# Designing a nanobody against a Sphingomonas TonB family protein

Target, a TonB family protein from Sphingomonas: MNPSIPSEVRKRGISGTAYLVCRVQRNKHLRNCSVLKETPAGSGFGAAALAASPKFRIYPPEVDGKPSDLAWVIVPIEYHFQE

Starting nanobody, numbered sequentially along the chain: QVQLQESGGGLVQAGGSLRLSCTVSGRLTDSTILGWFRQAAGKGREFVAAMIWGSGNTYHTDSVKGRFTISKDSAKNTMYLQMNSLKPEDTAVYYCAHISTNFGWLRASNVINWGQGTQVTVSS

Modelled complex:
Amino acid sequence: MNPSIPSEVRKRGISGTAYLVCRVQRNKHLRNCSVLKETPAGSGFGAAALAASPKFRIYPPEVDGKPSDLAWVIVPIEYHFQE
Amino acid sequence: QVQLQESGGGLVQAGGSLRLSCTVSGRLTDSTILGWFRQAAGKGREFVAAMIWGSGNTYHTDSVKGRFTISKDSAKNTMYLQMNSLKPEDTAVYYCAHISTNFGWLRASNVINWGQGTQVTVSS
Repeated sequence: MNPSIPSEVRKRGISGTAYLVCRVQRNKHLRNCSVLKETPAGSGFGAAALAASPKFRIYPPEVDGKPSDLAWVIVPIEYHFQE
Repeated sequence: QVQLQESGGGLVQAGGSLRLSCTVSGRLTDSTILGWFRQAAGKGREFVAAMIWGSGNTYHTDSVKGRFTISKDSAKNTMYLQMNSLKPEDTAVYYCAHISTNFGWLRASNVINWGQGTQVTVSS
């Protein structure tokens, strides 16, 4: 399922990438996400990625062989226009 | 590539405060991620805190949350780490770091380049 396309992007028919920084929980959920950058700049992909972030799942890294929920991750979210 | 130089380390008693500085030369962009790591004797370099340069968004490891504050002075191309309520376990060499924006963790393995380090020693 594709993430939601920002309203401005739908009007212009563009593709791009949002980069988030998020904390990965032991249950693979993300929290405390913020926007690192978006391409193109001003596209709104960052805001769209933030809104979609509750749907994302990432395996937490292992610390001493065990999953950790203390890790911060940079996550790229690609948006592809198909209309 | 940016160059990083730390300063402000020293000896301080437990409960005390210290402010580290990281002066950056080279081009900073709004999406640049700068951070602080520390290395206690016999251990690896541990993530402490990071910021996104443009937005000022910050991230801290749990052990320093509420005690350490990362900040910047954009006019001086300088990042700071204000360390309050210092504990002996905070003793380490502190490094300023330029962290990659690629997919990955805020960890030493994703650091592009480091400063020289500054020693912080917290006595009981």

All structures and binding effects here come from computational prediction, not from measurement.

## CDR3 and its neighbouring loops

What does G104S do in the binder's CDR3? It ranks worse than the parent, the best design so far. Serine keeps glycine's backbone hydrogen bond to target strand residue I74, so the contacts do not explain the drop.

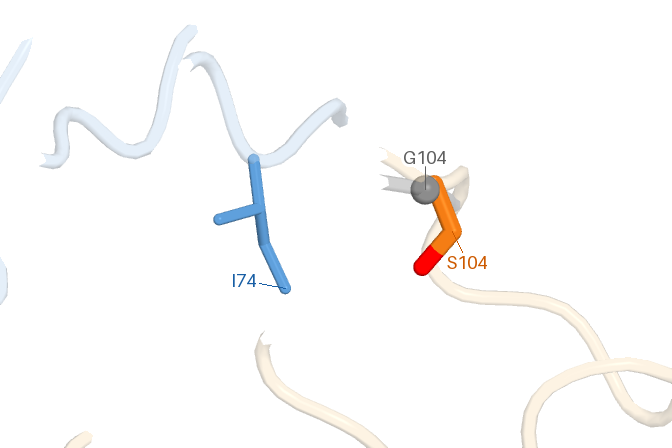
G104S beside target I74, with the old side chain gray, the new one orange and target residues blue. In every panel, a dashed line is a polar contact in that particular model; some don't hold up in repeat predictions, and the text doesn't count them.

How does I33E/W105E, in CDR1 and CDR3, fare? Predicted affinity falls sharply, and no reliable pose emerges. Binder I33 rested on target L36 and I74, while W105 covered a patch including V24, I58, P60, P61 and V73. Charges probably suit these nonpolar surfaces poorly, though neither mutation can be blamed individually.

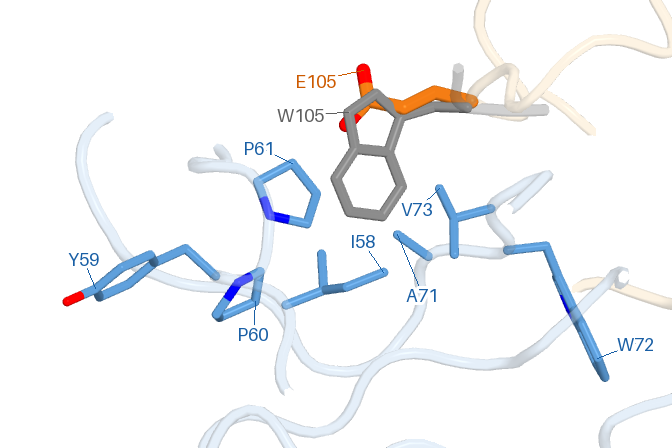
W105E laid onto the parent's pose, with target I58, P60, P61 and V73.

What happens with Y59W in CDR2? Computed binding goes down. Tryptophan still lies against target V21 and W72, but tyrosine's hydrogen bond to target S34 disappears, as does the one from binder H60 to the W72 backbone. The larger ring may disturb this polar arrangement.

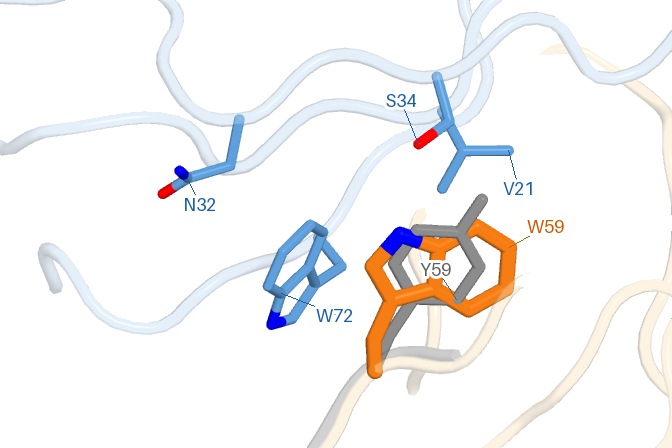
Y59W with target V21, S34 and W72.

What is the effect of G104P in CDR3? It is predicted to be deleterious. The backbone bond to target I74 survives, and binder T101 replaces I33 against that residue, but binder F103 and W105 lose target P76 and P60, respectively. Proline's rigid ring may reshape the loop.

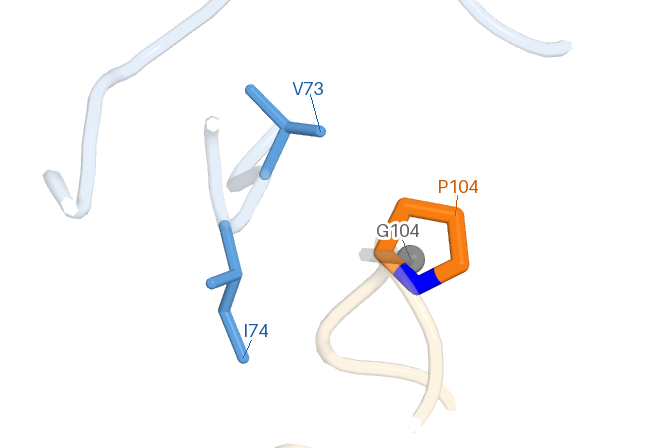
G104P beside target V73 and I74.

How does Y59R/G104S, spanning CDR2 and CDR3, compare? It ranks far worse, and its placement on the target is uncertain. G104S alone cost less, suggesting that arginine adds harm by putting a charge where tyrosine met target V21 and W72.

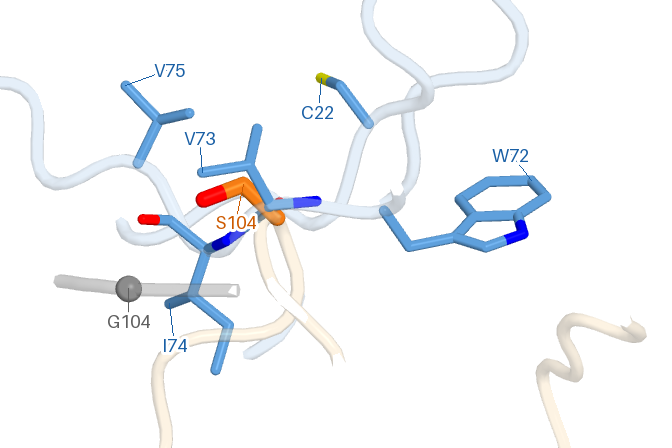
G104S laid onto the parent's pose, with target W72, V73 and I74.

## Along CDR3 and CDR2

What follows from N102T/F103L in CDR3? Predicted affinity falls. Binder position 102 only grazes target I74 either way, while leucine at 103 keeps target P76 but loses V73. The smaller side chain may cover this strand less well, although threonine could also contribute.

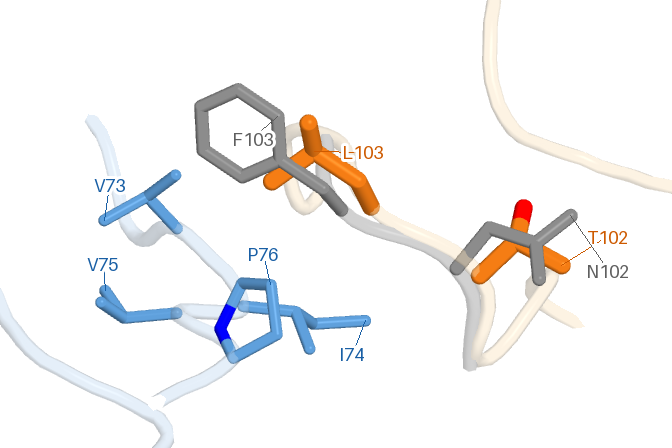
N102T/F103L with target V73, I74 and P76.

What about N57V/R107I, in CDR2 and CDR3? The pair ranks worse. Binder N57 only brushed target S34 and V35, and valine brushes just S34. Arginine at 107 lay against target loop residue P61, whereas isoleucine finds no stable partner. Either mutation could be responsible.

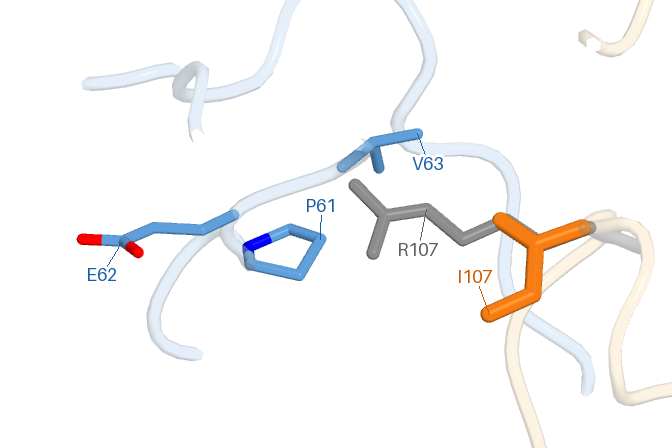
R107I with target P61, E62 and V63.

How does CDR3 respond to F103W/L106Y? Computed binding goes down, and the model cannot settle on a pose. Binder F103 sat on target V73 and P76, while L106 lay on W72 and I74 and bonded to the W72 backbone. Enlarging both may crowd the strand, but this is tentative.

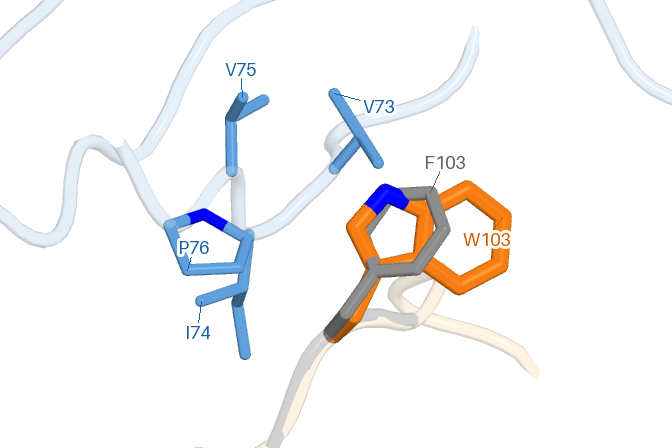
F103W with target V73, I74 and P76.

What does I52F bring to CDR2? The step is predicted to be deleterious. Phenylalanine keeps isoleucine's contact with target L36 and adds V21. The contacts leave the decline unexplained, and show that touching more of the target need not help.

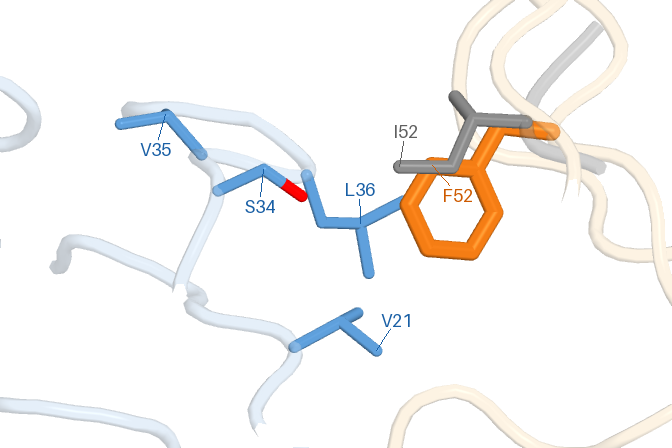
I52F with target V21 and L36.

## CDR3 at the target's strand and loop

How does G104S/W105Y in CDR3 turn out? It ranks better and becomes the parent. Serine retains the backbone bond to target I74. Tyrosine covers less than tryptophan did, keeping target P60, P61 and V73, but adds a hydrogen bond to the backbone of target Y59. Binder F103 also reaches target I58.

Since G104S alone ranked worse, the gain plausibly comes from tyrosine or from the pairing. A hydroxyl-bearing ring can cover nonpolar surface while bonding to an exposed backbone.

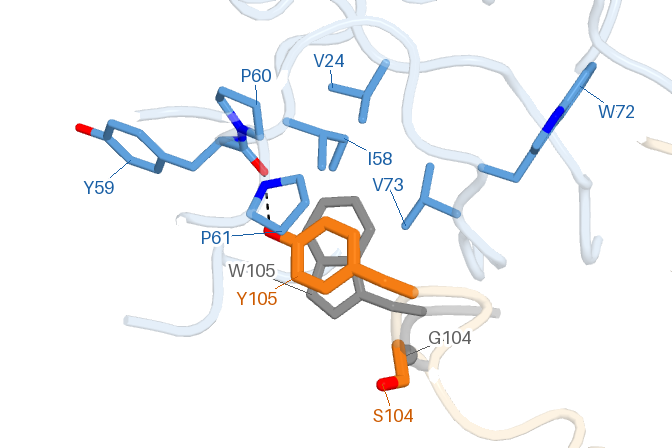
G104S/W105Y with target I58, Y59, P60, P61 and V73.

What does N102T do alone on this parent? Predicted affinity falls. Both side chains at this CDR3 position scarcely reach target I74, so the contacts offer no explanation. The result also cautions against blaming F103L alone for the earlier pair.

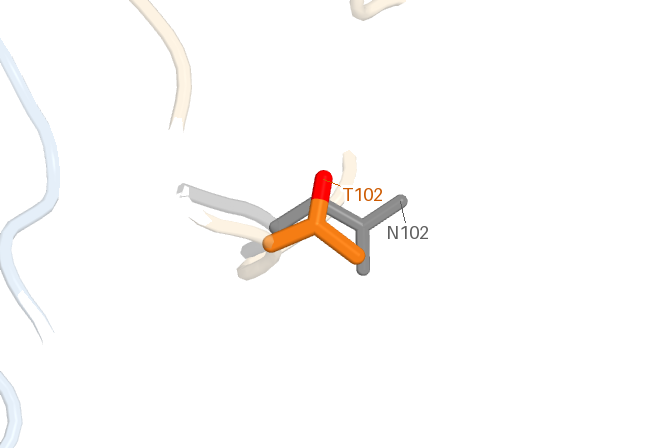
N102T, with no target residue close enough to be drawn.

What comes of R107P in CDR3? Computed binding drops steeply, leaving no dependable pose. In this parent arginine only skims target P61, so lost packing seems an unlikely cause. Proline may instead distort the backbone next to binder L106, which pairs with the target strand.

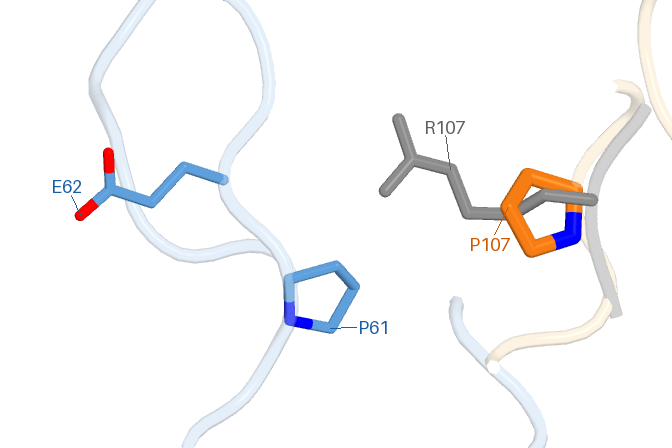
R107P with target P61 and E62.

Where does S31V/Y105A, in CDR1 and CDR3, stand? It ranks far worse. Valine keeps serine's contact with target K37 and adds L36. Alanine holds only target P61, giving up P60, V73 and the bond to the target Y59 backbone. Removing the ring is the likelier cause, although the mutations were not separated.

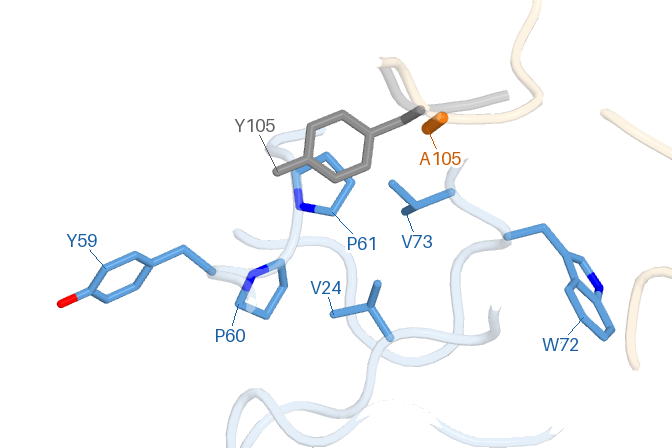
Y105A with target Y59, P60, P61 and V73.

What is the result of S100P/L106F in CDR3? The pair is predicted to be beneficial and is carried forward. Binder position 100 remains at the fringe of target I74. Phenylalanine preserves leucine's backbone bond to target W72 and its packing on W72 and I74, and extends to V21. The ring may fill this nonpolar surface better, or proline may steady the loop.

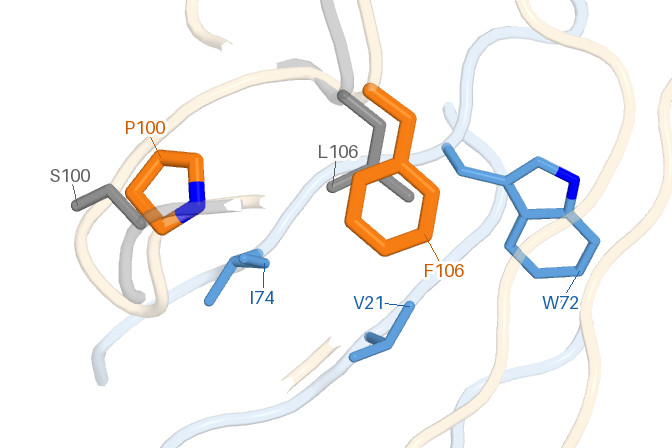
S100P/L106F with target V21, W72 and I74.

## CDR2 and the end of CDR3

What does I52Y do in CDR2? Predicted affinity rises, making this the new parent. Tyrosine keeps target L36 and adds K37. Meanwhile binder S31 loses target K37, binder I33 loses I74, and binder Y59 no longer bonds to S34.

A ring with a polar tip may suit a spot where leucine meets lysine. Phenylalanine ranked worse here, but on a different parent, so the hydroxyl cannot be given sole credit.

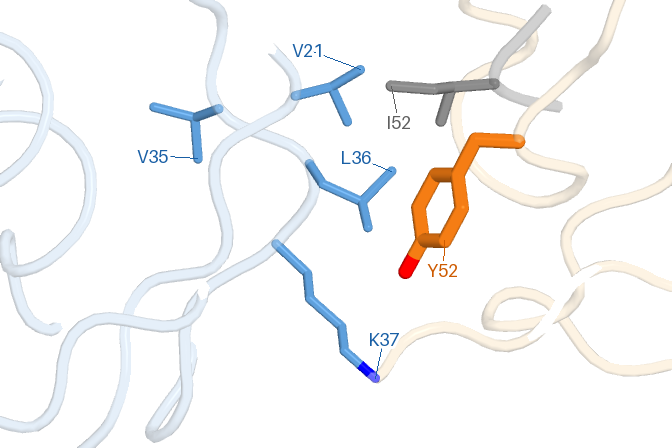
I52Y with target V21, L36 and K37.

How does R107I fare alone in CDR3? It ranks better and is kept. In this parent arginine lies on target P61 and hydrogen-bonds to the E62 backbone; isoleucine retains only the P61 contact. Binder Y105 gains target V24, while F106 loses V21.

A compact nonpolar side chain may suit the proline surface in this remodelled loop. The same mutation ranked worse alongside N57V, so its partner or the surrounding sequence probably mattered.

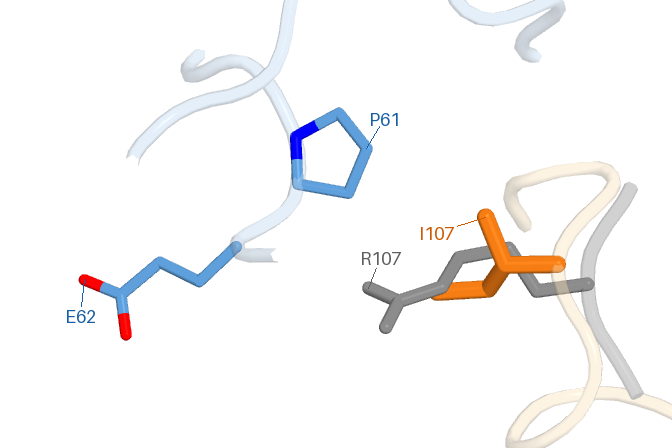
R107I with target P61 and E62.

What happens with Y59W/F106N, across CDR2 and CDR3? Computed binding goes down a long way, and the binder adopts a different pose. Tryptophan leaves target V21 and W72 for L36 and K37, bonding to the L36 backbone. Asparagine makes no lasting contact where phenylalanine held target W72 and I74. Losing that nonpolar anchor may release the pose, though Y59W was also unfavorable alone.

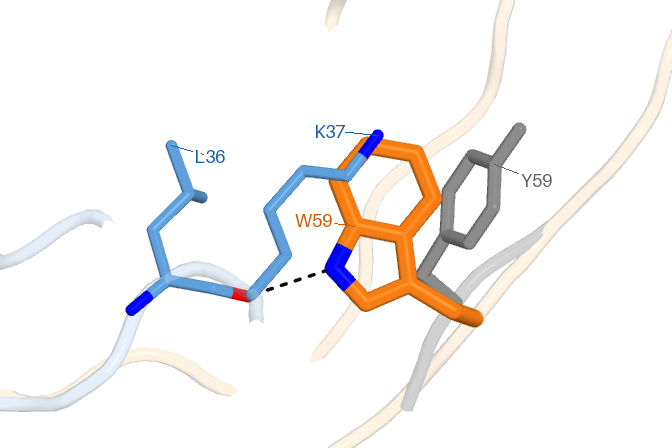
Y59W with target L36 and K37, the old binder laid onto the new pose.

## What this target wants from a binder

The best design carries I52Y/S100P/G104S/W105Y/L106F/R107I. It ranks far better than the start, and its interface is predicted with confidence.

Final sequence: QVQLQESGGGLVQAGGSLRLSCTVSGRLTDSTILGWFRQAAGKGREFVAAMYWGSGNTYHTDSVKGRFTISKDSAKNTMYLQMNSLKPEDTAVYYCAHIPTNFSYFIASNVINWGQGTQVTVSS

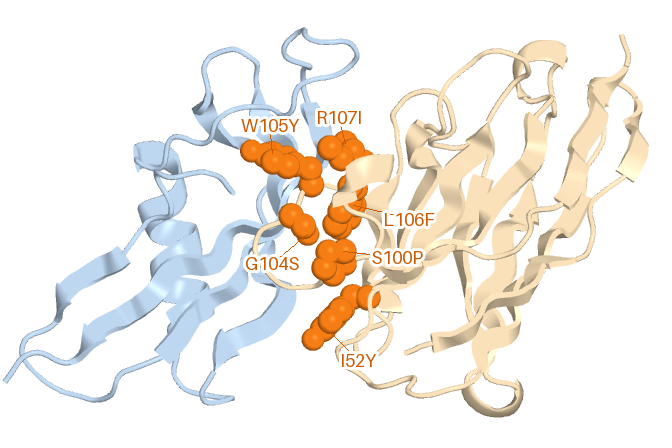
The final complex, with the target pale blue, the binder pale orange and side chains that differ from the start as orange spheres.

The predictions favor a binder that pairs with the target strand from W72 to I74 and covers the nonpolar surface around it. Binder S104 and F106 supply backbone hydrogen bonds to target I74 and W72, and framework H60 also bonds to the W72 backbone.

Aromatic side chains carry much of the modelled interface. Binder F103 covers target I5, I58, V73 and P76, and F106 lies on W72 and I74. Binder Y105 packs against target V24, I58, P61 and V73 while bonding to the target Y59 backbone. In CDR2, binder Y59 suits target V21 and W72, and Y52 suits L36 and K37.

Around this core, the favored design places nonpolar binder I33, F47 and I107 on target L36, W72 and P61, respectively. Binder D62 forms a salt bridge with target R23. These roles for F47, H60 and D62 were never probed by mutation.

The predictions disfavor proline at binder 104 or 107, tryptophan at 59 and threonine at 102. They also warn against charges on the nonpolar patches and small side chains at 105 or 106, though that evidence comes from paired mutations. Because G104S and R107I each appeared in both better and worse designs, a substitution is best judged on the parent that will carry it.